Nanobody variants against cytidine monophosphate N-acetylneuraminic acid synthetase

An asparagine in a loop, just ahead of a strand, marked where the nanobody's CDR2 and CDR3 met on the target, cytidine monophosphate N-acetylneuraminic acid synthetase. All structures and binding outcomes described here were computed rather than measured.

Target sequence: HVAALVLARGGSKGIKLKNIKPLAGIPLLGWVLRAAIDSGMFNSIWVSTDHDEIEKVAKTWGAKVHRRSPEVSKDTSSSVETIQEFLRNNTEVDVVCHIQATSPCLHPSHLQKALKMIMEDGYESVFSVVRRHEFHWKEVKKGSGELTEPINLVPALRPRRQDWDGELHENGSFYISSRDLIFKENSLQGGKVAYFEMEPELKEDLMASTNRSFTKKTELQ

Starting nanobody sequence: DVQLVESGGGLVQPGGSLRLSCAASGFTISTYSMGWFRQAPGKEREFIGAILRGGGFTYYAISERGRFTISRDNSKNTLYLQMNSLRPEDTAVYYCAAVRYLIGDIRDADSYDYWGQGTLVTVSS

Modelled complex:
């Protein structure tokens, strides 16, 4: 049993109720639920929340809802704790795909390919990454008189984007983990672990996709 | 027009085997998630298993210990349920169902948009 689980707290830092804020007239939560639905890979699709309004939005999209207990709804609660509660309440779930509600550029094909790594290639966890070409410099204390220095470049030989491999960074879009891994290691990543490289999110790609979808599917009739 | 037509039901002795067929028309079965349900007399419809459209992976509701196997033949646009080691408690009307975009849970009958008429399986001496 493979479940999609979107974590959506009402008490998110930063933008209040950001998980249901509209993007092109559709809640952010709706975009990621759509990707999970369109992938066709999940036996069940869930939203985990502590907030009535987020639950209402999730149900409008047809998702099942895991209402978090007060214990896992605290600001200090981790995603692992919430997912463990979900798995304890749903003993049939063998694999959970945690999807960030704020990943509107997630495509169904990303989920299809990553889940096949679990199902066919024997991985116990797979998480999303993006390749970035970013230069890093040593942090120095303000007023200390210390000089910074480069960590991953030689300034006189500054490569163009195409001239070097860059580095893999977690983008936080999704984490696929087995039940056994989550309970045995108290982690979403471990065991036979792999990454899934996604294309970098581009603002233009998001806007183009959003505009096209909004234009052709502006209203549910 | 979407149709699902089950066949292959009948009388079988305990320990026997049957293969049920679900012929689909009006859509290509590989583009839908498809499930098997059964309903015994006086009971609610029970989920048996499903095959997902997104990877062709199967999921089975209970510990049948591999007694039931779901497969499909895209060239014949037909879904199959192979049932082995049949028991009297397997007596029921068997239904196939289809959904293109699963919302919620594959085990819930309400998640499916299209249903066949059912085929009766009787397991008796």
């Amino acid at each position: 049993h493979v479940a999609a689980l979107v974590l959506a707290r009402g008490g998110s830092k930063g933008i209040k109720l950001k998980n249901i804020k509209p993007l092109a007239g559709i809640p952010l939560l709706g975009w990621v639920l759509r990707a999970a639905i369109d992938s066709g890979m999940f036996n069940s699709i869930w939203v985990s929340t502590d907030h009535d309004e987020i639950e209402k939005v999730a149900k409008t999209w047809g998702a099942k809802v895991h209402r978090r207990s007060p214990e896992v709804s605290k600001d200090t609660s981790s995603s692992v704790e919430t997912i463990q509660e979900f798995l304890r309440n749903n003993t049939e779930v063998d694999v959970v795909c945690h999807i960030q509600a704020t990943s509107p550029c997630l495509h169904p094909s990303h989920l299809q390919k990553a889940l096949k790594m679990i199902m066919e290639d024997g991985y116990e966890s797979v998480f999303s990454v993006v390749r970035r070409h970013e230069f890093h410099w040593k942090e120095v204390k303000k007023g200390s008189g210390e000089l910074t220095e480069p960590i991953n470049l030689v300034p006189a030989l500054r490569p163009r984007r195409q001239d070097w491999d860059g580095e893999l960074h977690e983008n936080g879009s999704f984490y696929i983990s087995s039940r056994d891994l989550i309970f045995k290691e108290n982690s979403l990543q471990g065991g036979k672990v792999a990454y899934f490289e996604m294309e970098p999110e581009l603002k233009e790609d998001l806007m183009a996709s959003t505009n096209r979808s909004f234009t052709k599917k502006t209203e549910l009739q | 027009d979407v149709q699902l037509v089950e066949s292959g039901g009948g009388l079988v002795q305990p320990g026997g085997s049957l293969r049920l067929s679900c012929a689909a028309s009006g859509f290509t079965i590989s583009t839908y998630s498809m499930g098997w349900f059964r309903q015994a007399p006086g009971k609610e419809r029970e989920f048996i298993g499903a095959i997902l459209r997104g990877g062709g992976f199967t999921y089975y509701a209970i510990s049948e210990r591999g007694r039931f196997t779901i497969s499909r033949d895209n060239s014949k646009n037909t879904l199959y349920l192979q049932m082995n080691s049949l028991r009297p408690e397997d007596t029921a009307v068997y239904y196939c169902a289809a959904v293109r975009y699963l919302i919620g849970d594959i085990r819930d009958a309400d998640s499916y948009d299209y249903w066949g008429q059912g085929t009766l399986v009787t397991v008796s001496s």

Numbering ran sequentially along each chain, without an antibody scheme. In the starting model, CDR2 lay over target residues Ile37 to Asn43 and reached His1, Met119 and Glu120. CDR3 paired its backbone with the target's at Asn43 and Ile45 and extended toward Lys64 and Glu92. Each variant was made from, and compared with, the best design at that point, called the parent sequence.

Asp105Ser, in CDR3, was computed to be strongly unfavorable. The aspartate had rested against target Ser44 and Lys64, forming a salt bridge with the lysine. Serine is shorter and uncharged, so the missing charge pair was the likely cause, although the variant could not be placed reliably enough to inspect its contacts.

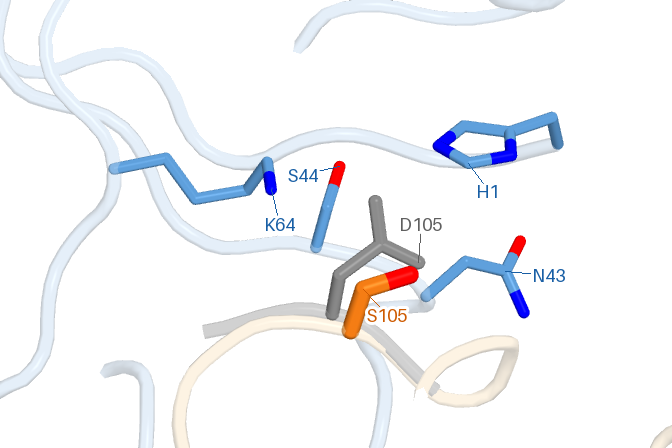
Asp105Ser is shown with the old side chain in gray, the new one in orange, and target His1, Asn43, Ser44 and Lys64 in blue. Only one of the repeated predictions is pictured each time, with dashes for its possible hydrogen bonds; the text follows the consensus of the predictions, so the two can differ.

With Arg107Glu, also in CDR3, predicted affinity fell sharply. The arginine had formed a salt bridge with target Glu92 while lying near the like charge of Lys64. The variant gave no dependable pose. Glutamate might have suited the lysine, but any such benefit was apparently outweighed by turning the attraction to Glu92 into repulsion.

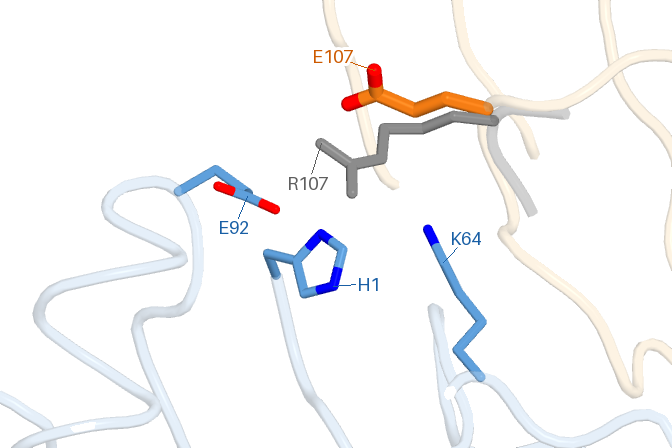
Arg107Glu is laid onto the parent's pose beside target His1, Lys64 and Glu92.

The neighboring replacement Asp108Ile was heavily disfavored by the calculation. The aspartate had only grazed target Lys64, so direct contacts did not explain why the model lost a well-defined complex. The acid may have supported the shape of CDR3 or balanced nearby positive charge, roles that a nonpolar isoleucine would fill poorly.

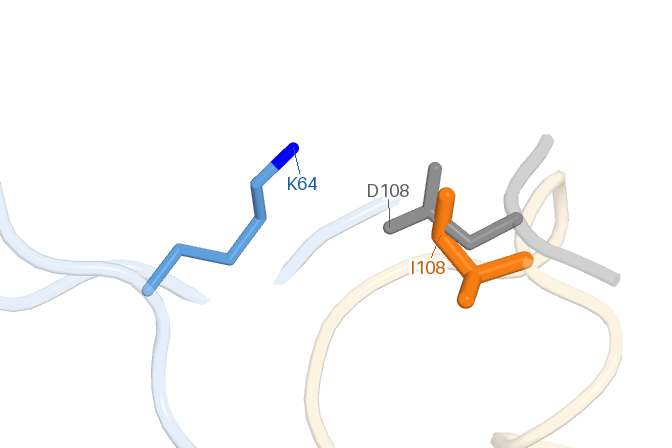
Asp108Ile is shown with target Lys64.

In CDR2, Leu52His was predicted to diminish binding greatly. Leucine had made nonpolar contact with Met41 and Phe42 in the target loop, and the histidine variant had no trustworthy placement. A rigid, polar ring was probably a poor substitute for an aliphatic chain against these hydrophobic residues.

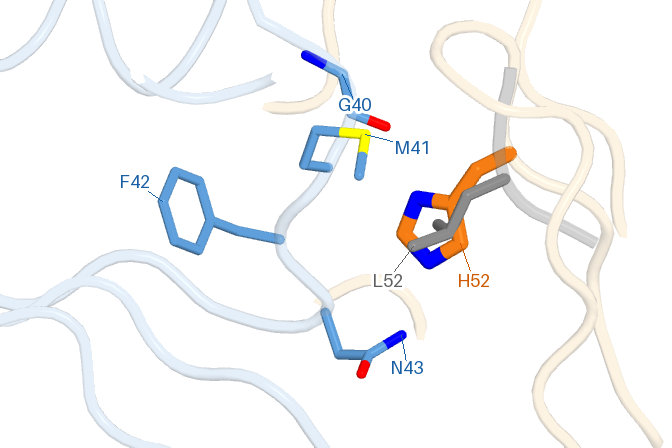
Leu52His appears beside target Gly40, Met41, Phe42 and Asn43.

Leu52Phe made the modelled interaction much weaker. Phenylalanine kept the hydrophobic character that leucine had presented to target Met41 and Phe42, yet the binding geometry became uncertain. This suggested that shape mattered as well as polarity, and that a broad aromatic ring did not fit the available space.

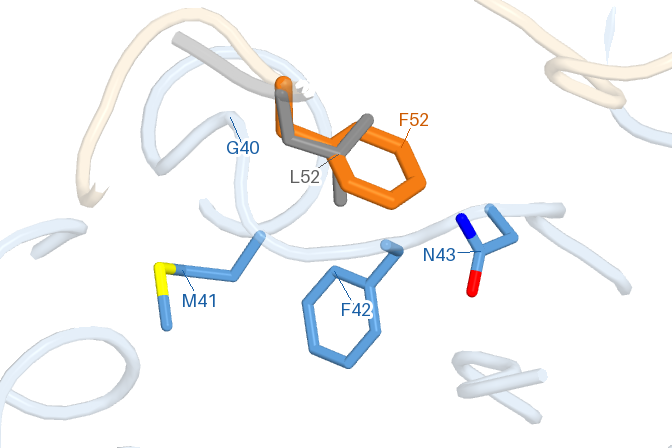
Leu52Phe is overlaid on the parent's pose with target Gly40 through Asn43.

Farther along CDR2, Tyr59Val brought a steep fall in predicted affinity. The tyrosine had hydrogen-bonded to target His1 and leaned against both His1 and Asn43. No convincing complex emerged with valine, presumably because it had neither the ring's reach nor a hydroxyl for the bond.

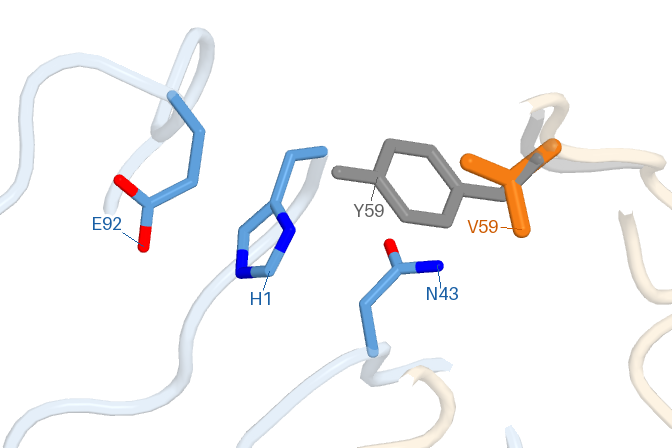
Tyr59Val is drawn with target His1, Asn43 and Glu92.

Tyr101Phe, in CDR3, left predicted binding about the same. Tyrosine had touched Ile37 and Asp38 on a target helix, whereas phenylalanine retained the contact with Ile37 only. The hydroxyl therefore seemed to contribute little. The replacement was not carried forward.

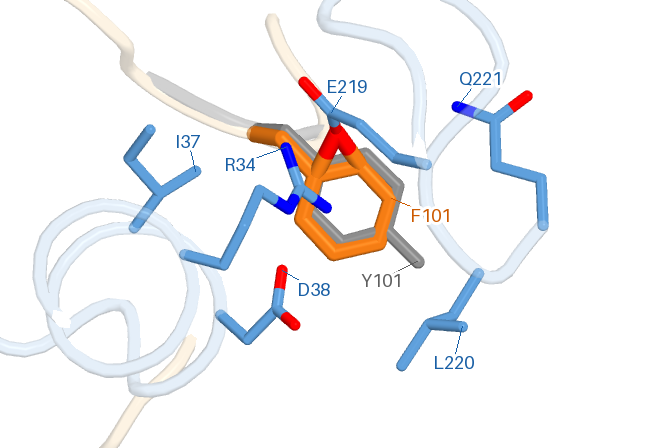
Tyr101Phe is shown among target Arg34, Ile37, Asp38 and Glu219 through Gln221.

Phe57Tyr, in CDR2, was predicted to boost binding. Phenylalanine had lain against target Met41, Met119 and Glu120. Tyrosine kept the ring on the methionines and added a hydrogen bond to Glu120. The gain plausibly came from matching a mixed surface, with the ring covering its nonpolar part and the hydroxyl meeting the acid at its edge. This variant became the parent sequence.

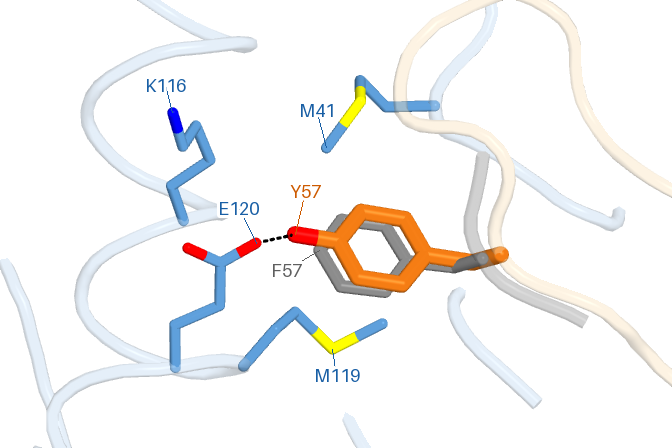
Phe57Tyr appears with target Met41, Lys116, Met119 and Glu120.

On this background, Leu52Thr was computed to be highly unfavorable. Where leucine had met target Met41 and Phe42, no reliable arrangement was found for threonine. Its short, polar side chain branches close to the backbone and probably could not supply the same nonpolar surface.

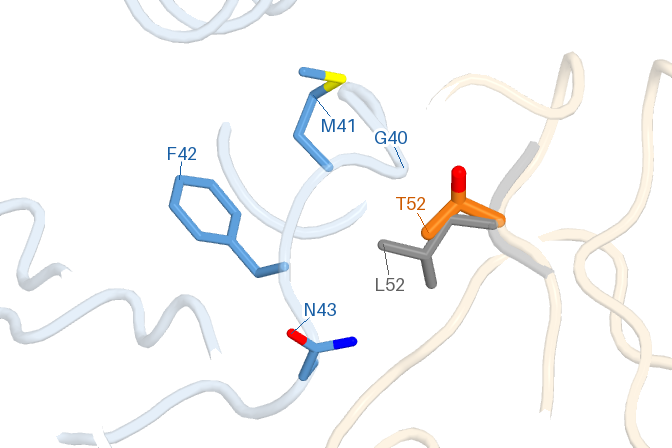
Leu52Thr is superimposed on the parent's pose near target Gly40 through Asn43.

The CDR2 replacement Gly54Thr was essentially neutral in the calculation. Glycine had made a main-chain hydrogen bond with the backbone of target Gly40. Threonine bonded instead to the backbone of Ser39 and touched Gly40, Met41 and Gln112. The new contacts seemed only to compensate for the lost bond, and the parent sequence kept its glycine.

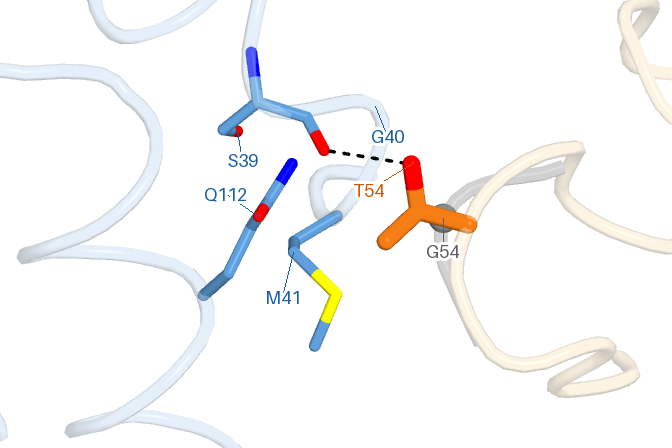
Gly54Thr is shown beside target Ser39, Gly40, Met41 and Gln112.

Predicted affinity held roughly steady with Tyr101Trp. The larger ring kept contact with target Asp38 but traded Ile37 for Lys217, to which the tryptophan's backbone also hydrogen-bonded. Together with the phenylalanine result, this suggested a CDR3 position that accepted different aromatic rings with little preference. Tyrosine was retained.

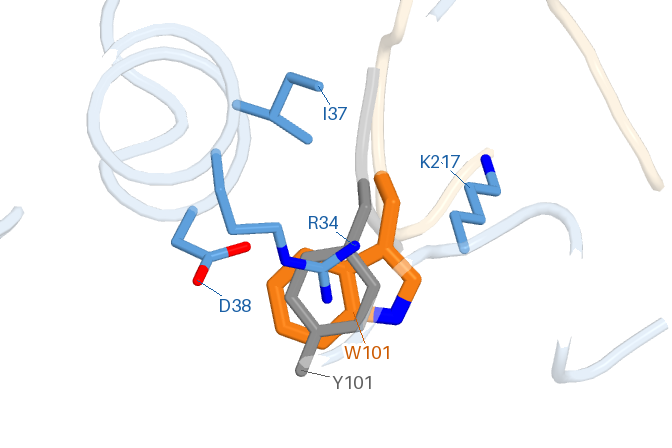
Tyr101Trp is drawn with target Arg34, Ile37, Asp38 and Lys217.

Arg107Glu, now made in the parent sequence carrying Tyr57, was again strongly disfavored by the calculation. The charge reversal removed the salt bridge to target Glu92 and left the pose unresolved. The added hydrogen bond in CDR2 apparently could not make up for a charge mismatch in CDR3.

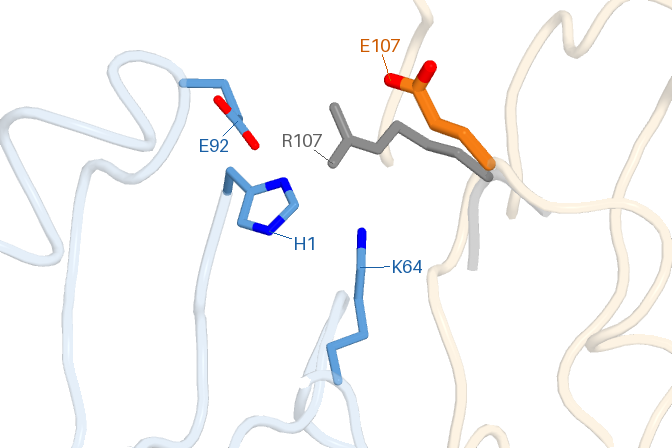
Arg107Glu is overlaid on the parent's pose with target His1, Lys64 and Glu92.

The modelled interaction got weaker with Gly54Arg. Arginine lay against target Ser39, Gly40, Met41 and Gln112, but the backbone hydrogen bond to Gly40 was gone. Unlike threonine, it supplied no substitute bond, which may explain why the extra contact did not pay for accommodating a long, charged side chain.

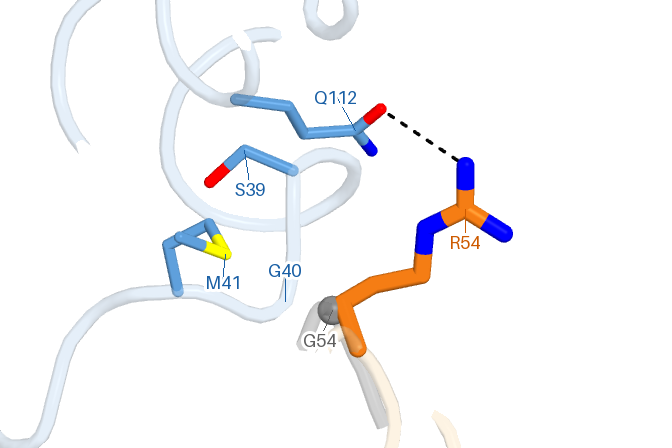
Gly54Arg appears alongside target Ser39, Gly40, Met41 and Gln112.

Leu52Gly was predicted to diminish binding severely. It removed the side chain that had rested on target Met41 and Phe42, and the nanobody could no longer be positioned with confidence. Lost nonpolar bulk and a more flexible CDR2 backbone could both have contributed.

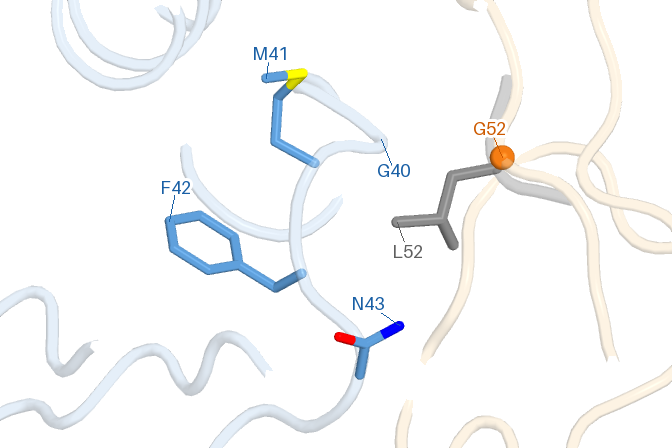
Leu52Gly is laid onto the parent's pose beside target Gly40 through Asn43.

For Leu102Asp, in CDR3, predicted affinity fell by a wide margin. Leucine had sat against target Asn43, while the aspartate variant yielded no credible pose. Although asparagine is polar, putting a carboxylate here probably meant stripping water from a charge with no positive partner to compensate.

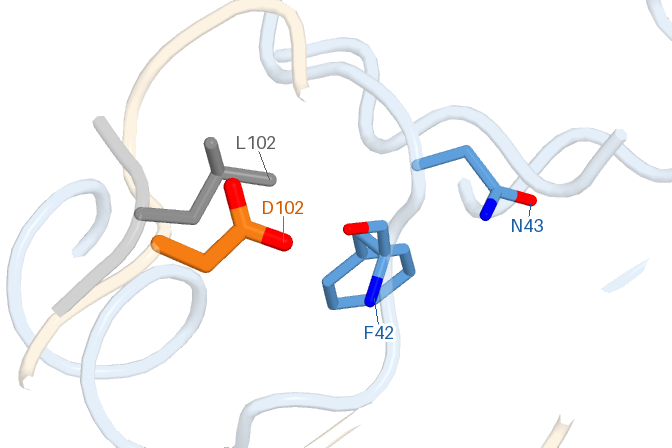
Leu102Asp is superimposed on the parent's pose with target Phe42 and Asn43.

Leu52Met was computed to be favorable, and the replacement was kept. Leucine had pressed against target Met41 and Phe42, whereas methionine only brushed Gly40, Phe42 and Asn43, so the contacts did not account for the gain. One reading consistent with all the replacements here was that the position needed a fairly long, nonpolar, nonaromatic chain, and that unbranched methionine adapted to the space more easily than leucine.

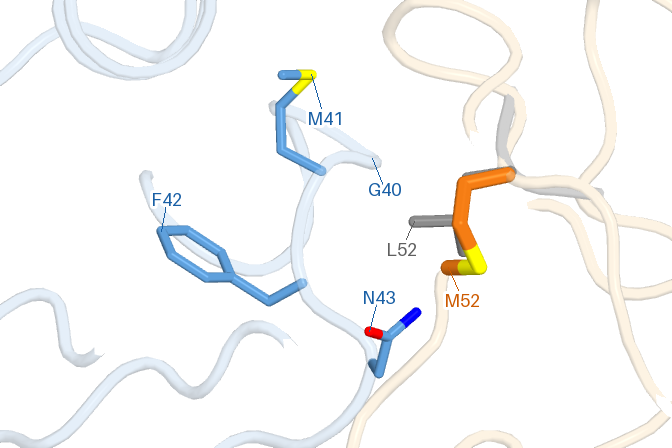
Leu52Met is shown with target Gly40, Met41, Phe42 and Asn43.

The best design overall carried Phe57Tyr and Leu52Met. The calculation strongly favored it over the starting nanobody, although confidence in its predicted interface was moderate.

Final nanobody sequence: DVQLVESGGGLVQPGGSLRLSCAASGFTISTYSMGWFRQAPGKEREFIGAIMRGGGYTYYAISERGRFTISRDNSKNTLYLQMNSLRPEDTAVYYCAAVRYLIGDIRDADSYDYWGQGTLVTVSS

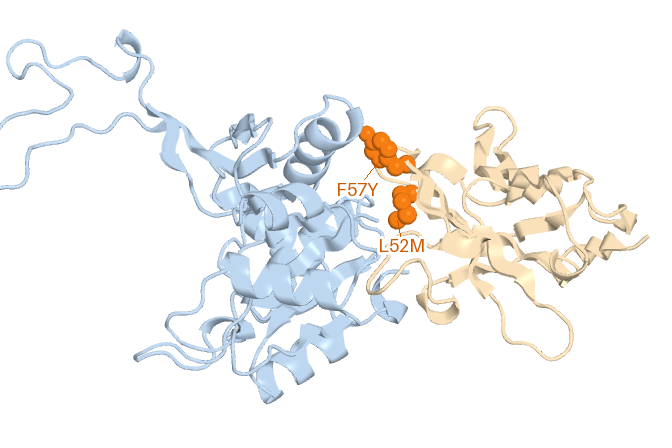
The whole final complex is shown with the target in pale blue, the nanobody in pale orange, and the Leu52Met and Phe57Tyr side chains as orange spheres.

Overall, the predictions favored a binder that followed the target's exposed backbone. In the final model, binder Arg53 hydrogen-bonded to the main chain of target Ile37 and Asp38, while binder Gly54, Gly104 and Ile106 paired their backbones with target Gly40, Ile45 and Asn43, respectively. Of these binder positions only 54 was varied, and glycine or threonine suited it better than arginine.

Elsewhere in CDR2, the predictions favored methionine at 52, with leucine next, and tyrosines at 57 and 59, where each ring provided packing and each residue hydrogen-bonded to the target, at Glu120 and His1 respectively. In CDR3 they favored aspartate at 105 opposite target Lys64, arginine at 107 opposite target Glu92, leucine at 102 against target Asn43, and aspartate at 108, while tyrosine, phenylalanine and tryptophan served about equally at 101. The changes predicted to be most worth avoiding were rings or small residues at 52, a short aliphatic chain at 59, an acid at 102, loss of the acid at 105 or 108, and charge reversal at 107.